The target is the 5'-3' exonuclease domain of the thermostable DNA polymerase I from Thermus thermophilus, represented by this sequence: RPEQWVDYRALAGDPSDNIPGVKGIGEKTAQRLIREWGSLENLFQHLDQVKPSLREKLQAGMEALALSRKLSQVHTDLPLEVDFG

The starting binder is a nanobody, numbered sequentially along its chain: EVQLVESGGRLVRTGGSLRLSCAASGSISGISYAGWFRQAPGKEREVVALINKKSGKMWHADFVKGRFTISRDNAKNTVYLQMNSLKPEDTAVYYCAAINLRNGDLYWGQGTQVTVSS

Here is the predicted structure of the unmutated complex.
Amino acid sequence: RPEQWVDYRALAGDPSDNIPGVKGIGEKTAQRLIREWGSLENLFQHLDQVKPSLREKLQAGMEALALSRKLSQVHTDLPLEVDFG
Amino acid sequence: EVQLVESGGRLVRTGGSLRLSCAASGSISGISYAGWFRQAPGKEREVVALINKKSGKMWHADFVKGRFTISRDNAKNTVYLQMNSLKPEDTAVYYCAAINLRNGDLYWGQGTQVTVSS
């Protein structure tokens, strides 16, 4: 889904497109979070159900996340191989 | 468009207290989080505290836990930062921010200077 791809790249980042992502969150964790919660908005409504260490990374990285989400929208090519479930 | 106006920054002594205010206006219905960031000279901007607009749940960075408290007044569209036990290391420009997680929009105020003297 295009919206899920944008949210995924906002978390994981993409150095080739200068998308920083959230410090401490890599591709596997980002994919799992989007698969489990569906969107950044829903993820952030349920942060109390996320591991404390991961929750702290998400909250501390809020500026980078917002920037990364905007950058991900500008780069709209959707890879066919990413599956969010 | 969202406009944010901070107020309350001033010079205080170590150990002192200060309360910052941030009034929001404009198209605020889409905002997911509001909060406070700070930037000291020569340092990167860092998040201080956040509040979820829908739930009211609060988060505070470890370096301010027990000293700073974020709060809000929804009727006034205003967010506050109560700063206690201030240290010289807290000297920075403090920025109010509003974040729309649906589209990644991030709005900043002009900043208010907090200076903590020894």
């Amino acid at each position: 889904r295009p919206e899920q791809w944008v949210d995924y790249r906002a978390l994981a980042g993409d150095p080739s497109d200068n998308i920083p992502g959230v410090k401490g969150i890599g591709e596997k964790t980002a994919q799992r979070l989007i698969r489990e919660w569906g969107s950044l908005e829903n993820l952030f409504q349920h942060l109390d159900q996320v591991k404390p260490s991961l929750r702290e990374k998400l909250q501390a990285g809020m500026e980078a996340l917002a920037l990364s989400r905007k950058l991900s929208q500008v780069h709209t090519d959707l890879p066919l191989e990413v599956d969010f479930g | 468009e969202v406009q944010l106006v901070e107020s309350g920054g001033r010079l205080v002594r170590t150990g002192g207290s200060l309360r910052l205010s941030c009034a929001a206006s404009g198209s605020i219905s889409g905002i997911s989080y509001a909060g406070w960031f700070r930037q000291a000279p020569g340092k990167e901007r860092e998040v201080v505290a956040l509040i979820n607009k829908k739930s009211g749940k609060m988060w505070h960075a470890d370096f301010v836990k027990g000293r700073f408290t974020i709060s809000r007044d929804n009727a006034k569209n205003t967010v506050y930062l109560q700063m206690n036990s201030l240290k010289p290391e807290d000297t920075a420009v403090y920025y109010c921010a509003a974040i729309n997680l649906r589209n990644g929009d991030l709005y900043w105020g002009q900043g208010t200077q907090v200076t903590v003297s020894s």

The site is largely helical and mixes nonpolar target residues, including L40, F44, M62 and A66, with charged ones. Binder Y33 and L101 lie against target F44 and M62, while binder R45, K57, R102 and D105 form salt bridges with target E63, D48, E41 and K70, respectively. All structures and outcomes here are computed predictions, plausible but untested by measurement.

Each variant is built on the best design so far, called the template, and compared with it. Mutations are carried forward only when a variant becomes the new template.

We begin with R102→K in CDR3. The arginine rests against target E41, pairs with its charge, and makes a backbone hydrogen bond to target R69. The predicted effect is inconsequential. Lysine keeps all these interactions, probably because it is also positive and a backbone bond needs no particular side chain.

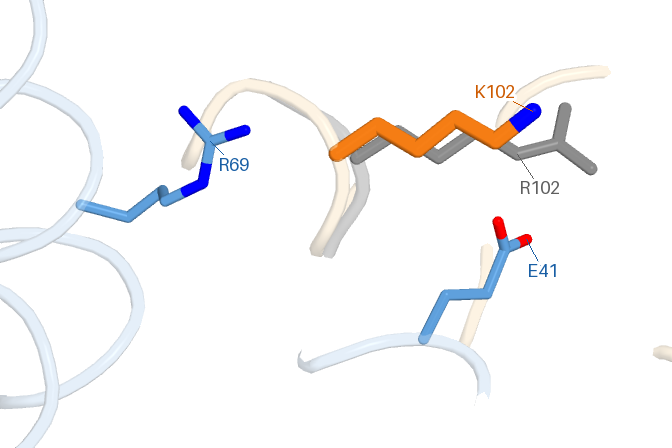
R102→K beside target E41 and R69, with the old side chain in gray, the new one in orange and target residues in blue. Only one of the repeated predictions is pictured each time, with dashes for its possible hydrogen bonds; the text counts only contacts that most of the models share.

The next variant combines K54→D in CDR2 with L101→R and G104→M in CDR3. K54 grazes target Q45, L101 lies against target F44 and M62, and G104 just reaches target A66, R69 and K70. Introducing these mutations greatly decreases predicted affinity. The binder has no reliable placement, so neither a particular contact nor a single mutation can be blamed.

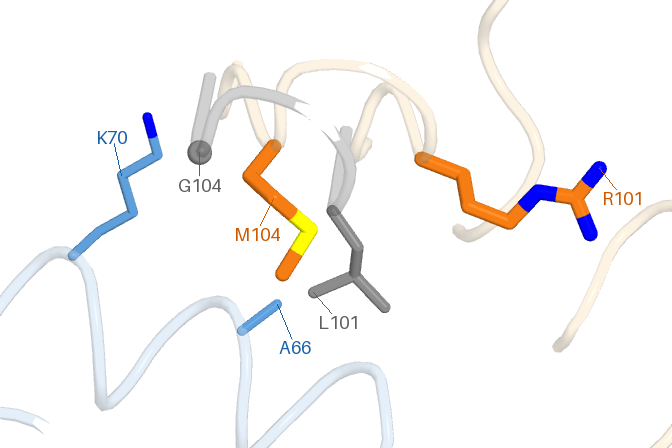
G104→M and L101→R with target A66 and K70, the old binder laid onto the new pose.

L101→V shortens the CDR3 leucine that touches target F44 and M62. This variant is predicted to bind about as tightly as the template. Valine reaches both residues, which suggests that a slightly smaller nonpolar side chain can do the same job.

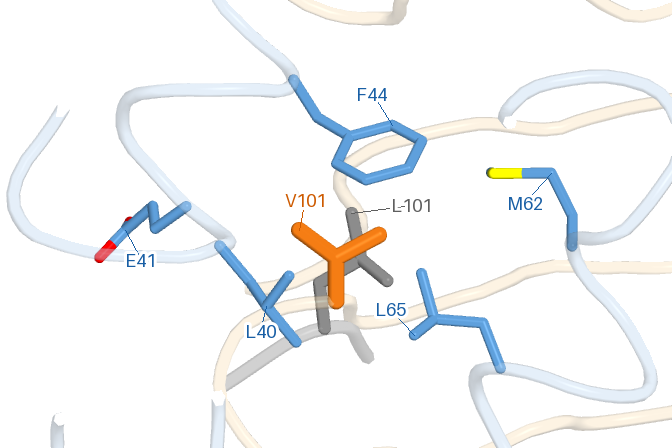
L101→V among target L40, E41, F44, M62 and L65.

K54→N removes a positive charge from CDR2, where the lysine brushes target Q45. The mutation appears inconsequential for predicted binding. Asparagine makes equally faint contact, so the position probably contributes little in either form.

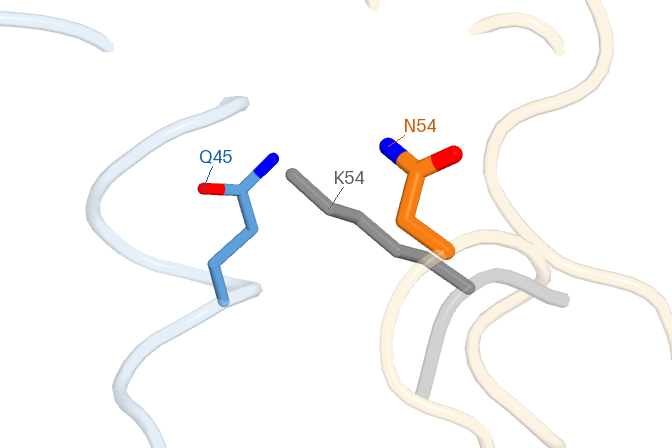
K54→N beside target Q45.

N52→F and K57→R in CDR2 come together with D105→E in CDR3. N52 skims target F44, while K57 and D105 form salt bridges with target D48 and K70. The modelled interaction loses much of its strength against the template, and no dependable pose emerges. Both charge-preserving swaps alter side-chain reach, and phenylalanine adds bulk, but their effects cannot be separated.

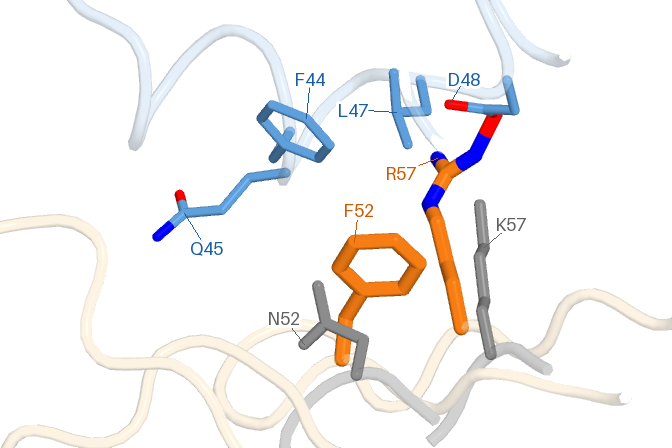
N52→F and K57→R with target F44, Q45, L47 and D48.

G104→W puts a large aromatic side chain into CDR3, where glycine has only marginal contact with target A66, R69 and K70. In the model, this looks like a far better binder, and it becomes the template. Tryptophan spreads across target L40, F44, M62, L65, A66 and R69. Burying this mostly nonpolar patch likely outweighs the losses elsewhere, which include the backbone bond from binder R102 to target R69.

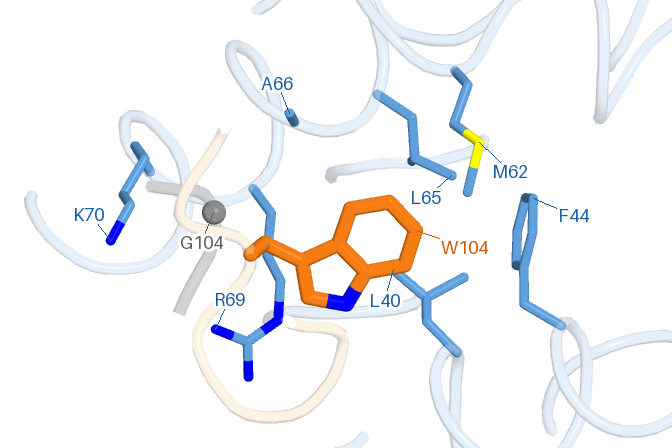
G104→W with target L40, F44, M62, L65, A66, R69 and K70.

W104→L exchanges that ring, with its broad coverage of the patch, for a smaller, branched side chain. The computed verdict is strongly detrimental. Leucine touches target L40, L65 and R69 but not F44, M62 or A66, and binder Y33 stops packing against target F44. Nonpolar character alone is apparently not enough here.

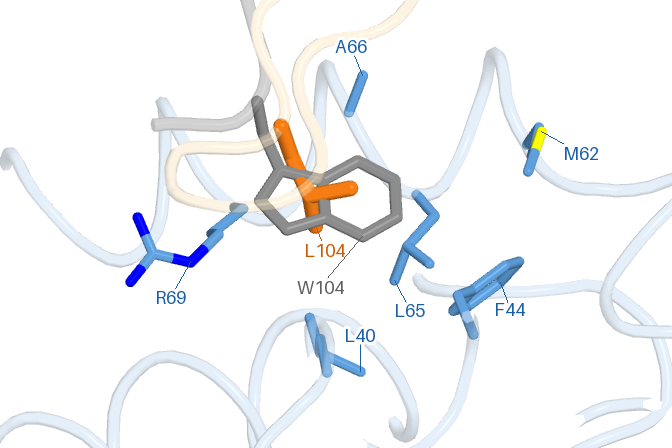
W104→L with target L40, F44, M62, L65, A66 and R69.

Y33→V alters CDR1, where tyrosine lies against target F44 and M62 and hydrogen bonds to the F44 backbone. Introducing it lowers predicted affinity. Valine retains only the M62 contact, presumably because it has neither the reach of the ring nor a hydroxyl to offer the backbone.

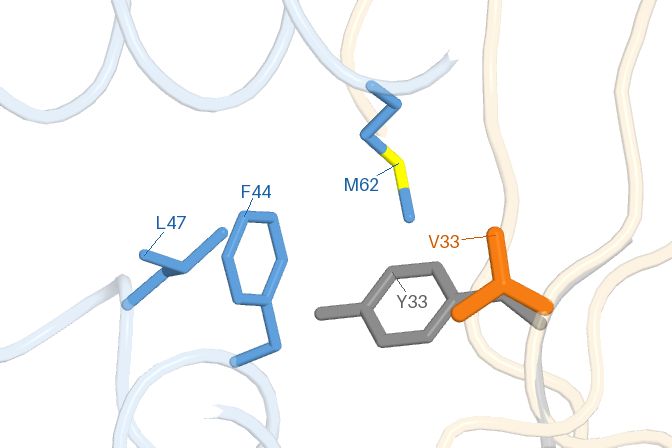
Y33→V with target F44, L47 and M62.

N52→W enlarges a CDR2 residue that, in this template, hydrogen bonds to target Q45. The variant is expected to bind far less tightly. Tryptophan touches Q45 without the hydrogen bond, and binder Y33 loses both its interactions with target F44. The bulky ring may be disturbing its neighbour, a reason to inspect contacts beyond the mutated residue.

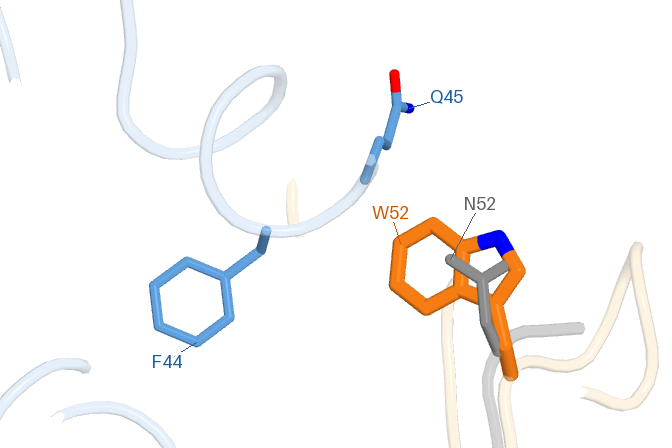
N52→W beside target F44 and Q45.

L101→S places a small polar residue in CDR3, where leucine now meets target E41, F44 and Q45. It appears detrimental to modelled binding. Serine only grazes E41, and the binder also loses the N52 hydrogen bond to target Q45 and the K57 salt bridge to target D48. Serine probably offers too little surface to support this part of the interface.

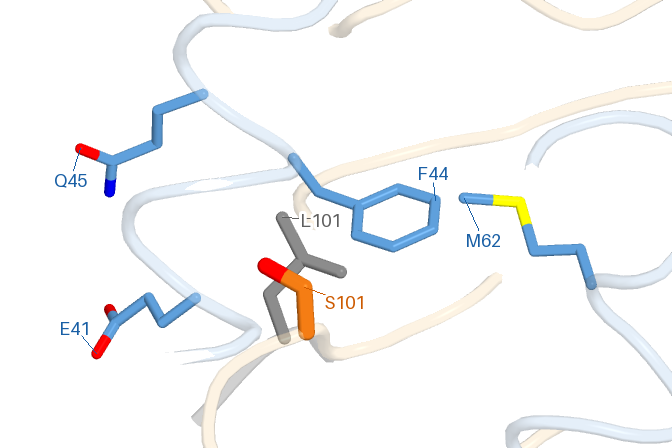
L101→S with target E41, F44, Q45 and M62.

Y33→L replaces the CDR1 tyrosine that engages target F44 and M62 with an aliphatic residue. The predicted interaction is weaker than the template's. Like valine, leucine keeps M62 but loses the packing and backbone bond at F44, so its extra carbon seems no substitute for the ring and hydroxyl.

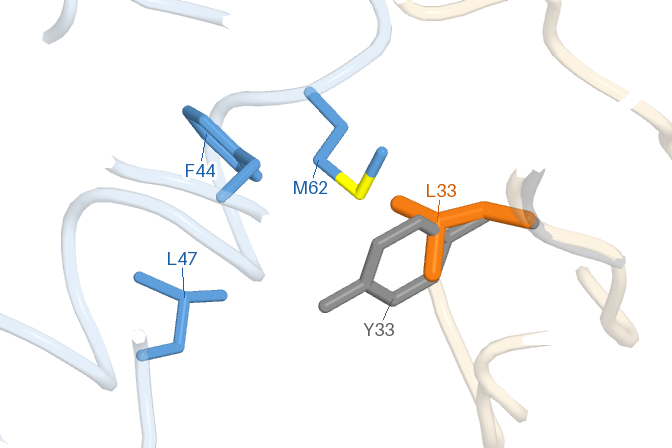
Y33→L with target F44, L47 and M62.

K54→D in CDR2 is now combined with N100→D and N103→T in CDR3. K54 skims target Q45, N100 has no consistent target contact, and N103 makes a backbone hydrogen bond to target K70. The modelled variant looks neither better nor worse than the template. D54 gains a hydrogen bond to Q45, D100 stays unengaged, and T103 only brushes target R69 and K70. Gains and losses may be cancelling.

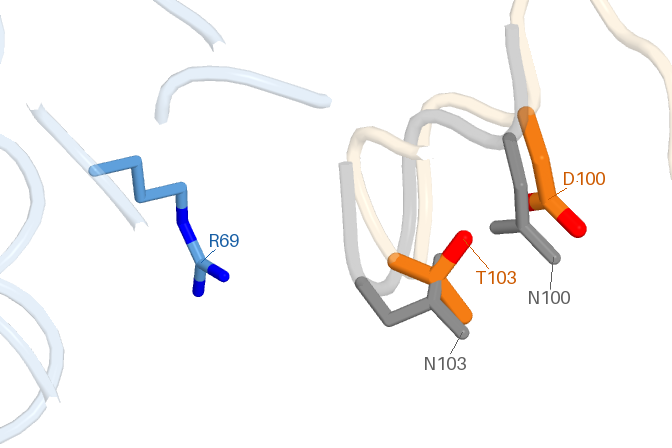
N103→T and N100→D with target R69.

N103→T alone isolates the change at the CDR3 residue that makes the backbone bond to target K70. The computed effect is negligible. Threonine lightly touches target R69, and both that bond and the salt bridge from binder D105 to K70 disappear. These polar links may add little, as is common when water can replace them.

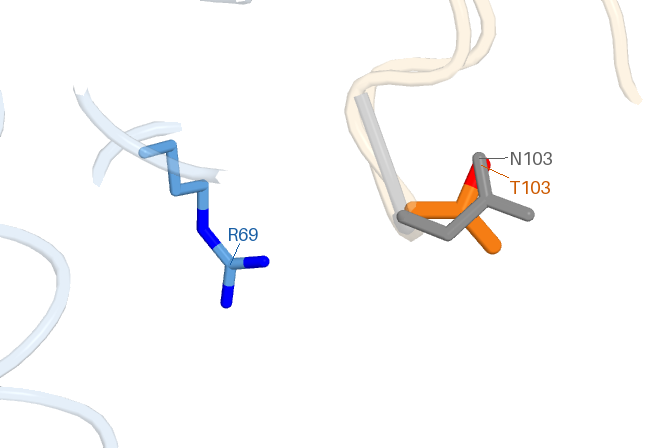
N103→T beside target R69.

Another variant joins K54→S in CDR2 with R102→Y and W104→I in CDR3. K54 grazes target Q45, R102 leans on target E41, and W104 covers the target's nonpolar patch. Together the mutations sharply reduce predicted affinity, leaving no trustworthy pose. The earlier leucine result makes branched isoleucine at 104 a suspect, but this variant does not isolate it.

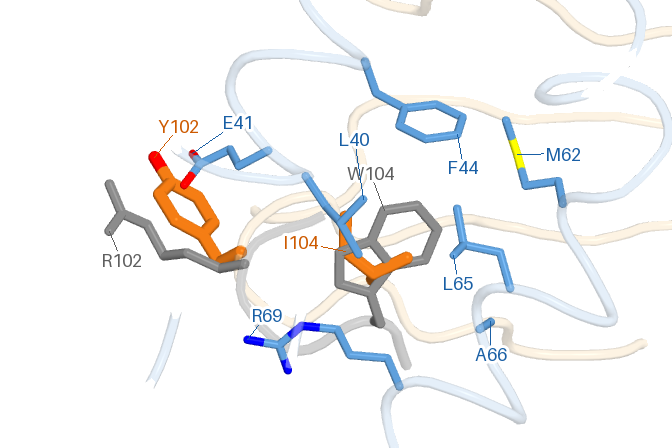
W104→I and R102→Y with target L40, E41, F44, M62, L65, A66 and R69.

N52→I in CDR2 accompanies I99→L and L101→S in CDR3. N52 hydrogen bonds to target Q45, I99 touches target M62, and L101 meets target E41, F44 and Q45. This variant is predicted to bind much less tightly than the template. Its placement is too uncertain to read contacts from. L101→S is unfavorable alone and probably contributes, while the share of the others is unknown.

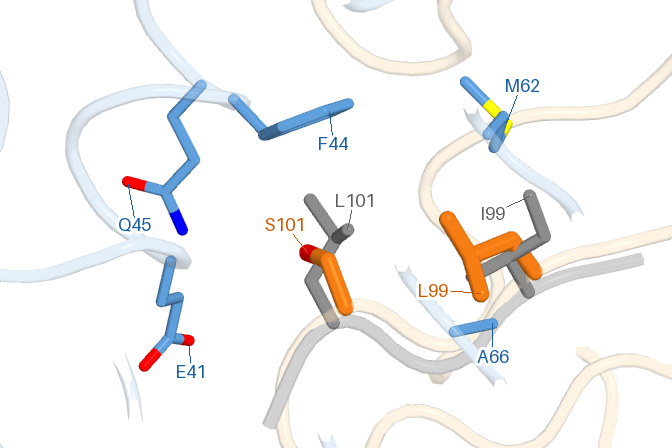
L101→S and I99→L with target E41, F44, Q45, M62 and A66.

Y33→Q offers a flexible amide in place of the CDR1 tyrosine that contacts target F44 and M62. It appears harmful to predicted binding. Glutamine keeps only M62 and, although capable of hydrogen bonding, does not recover the bond to the F44 backbone. Tyrosine's advantage likely lies in a rigid ring that both packs and positions its hydroxyl.

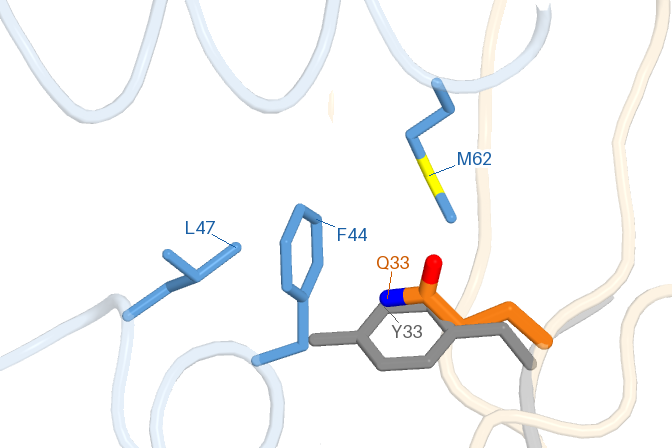
Y33→Q with target F44, L47 and M62.

W104→F shrinks the CDR3 ring that spans target L40, F44, M62, L65, A66 and R69. The computed interaction loses a little strength. Phenylalanine contacts target L40, R69 and K70, and its reduced coverage of the nonpolar patch may account for the small cost.

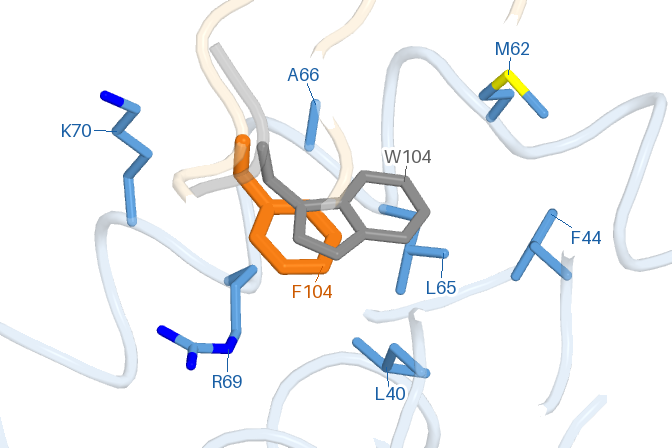
W104→F with target L40, F44, M62, L65, A66, R69 and K70.

W104→M swaps the same tryptophan on the same patch for a flexible, unbranched side chain. The prediction is a slightly better binder, which becomes the template. Methionine touches target L40, L65, A66 and R69 while giving up F44 and M62, so contacts alone do not explain the gain. It may adapt to the surface more easily than a rigid ring or a branched leucine.

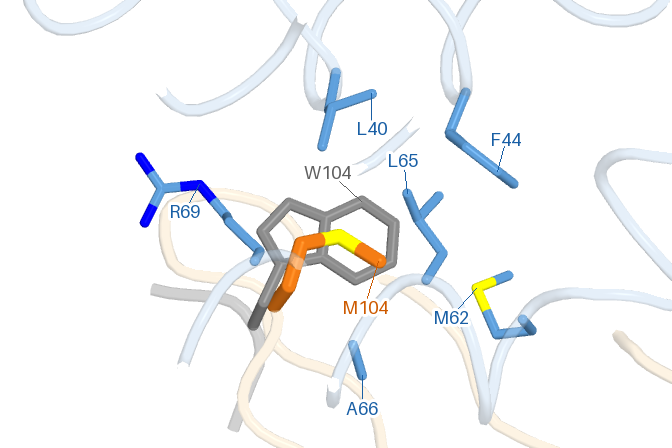
W104→M with target L40, F44, M62, L65, A66 and R69.

S32→L in CDR1 is combined with I99→L and L101→R in CDR3. S32 just reaches target Q45, I99 rests on target M62, and L101 contacts target E41, F44 and Q45. The predicted effect is beneficial, and all three mutations enter the template. L32 lies against E41 and Q45, L99 keeps M62, and R101 lies against E41, while binder Y33 and L50 regain contact with target M62. Added surface at 32 and a positive charge near acidic E41 could both help, but no mutation can be credited alone.

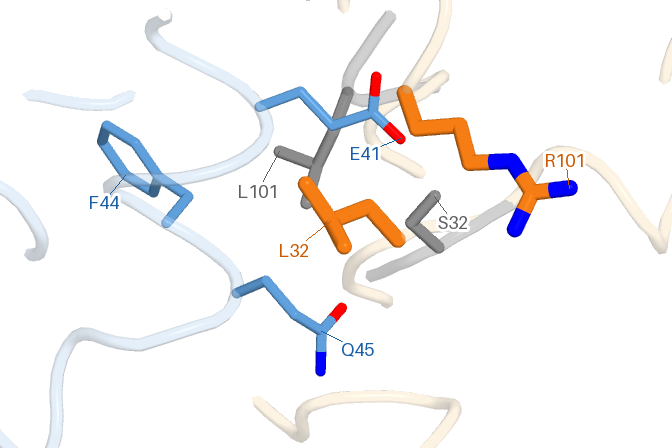
L101→R and S32→L with target E41, F44 and Q45.

The best design overall carries S32→L, I99→L, L101→R and G104→M: EVQLVESGGRLVRTGGSLRLSCAASGSISGILYAGWFRQAPGKEREVVALINKKSGKMWHADFVKGRFTISRDNAKNTVYLQMNSLKPEDTAVYYCAALNRRNMDLYWGQGTQVTVSS

It has a confidently modelled interface and is predicted to bind far better than the starting nanobody. Two of its mutations, L101→R and G104→M, also occur with K54→D in an early variant that fares very poorly. The contacts do not explain the difference, but it shows that a poor combination need not rule out its members.

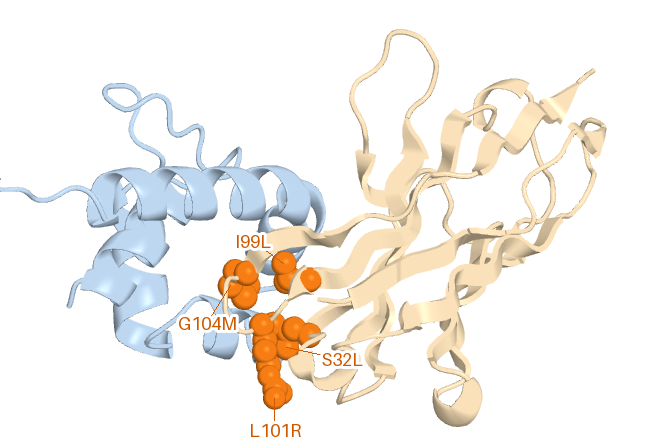
The whole final complex, with the target in pale blue, the binder in pale orange and side chains that differ from the start as orange spheres.

Against this target, the predictions most clearly favor filling binder position 104 with a side chain that fits the patch around target L40, F44 and R69. Methionine does best, with tryptophan and then phenylalanine close behind. They also favor tyrosine at 33, which combines packing on target F44 and M62 with a bond to the F44 backbone. Position 101 seems to need enough side chain to lie against the target: leucine and valine are comparable, and arginine is favored in the company of L32 and L99.

Around this core, the best design keeps binder L50 and L106 against target M62, hydrogen bonds from binder W59 to target E56 and Q59, and salt bridges to target D48, E63 and K70, though the last appears dispensable. Binder positions 54, 102 and 103 tolerate modest changes without predicted gain. The predictions argue against glycine or leucine at 104, valine, leucine or glutamine at 33, serine at 101, and a bulky tryptophan in place of the small, polar N52.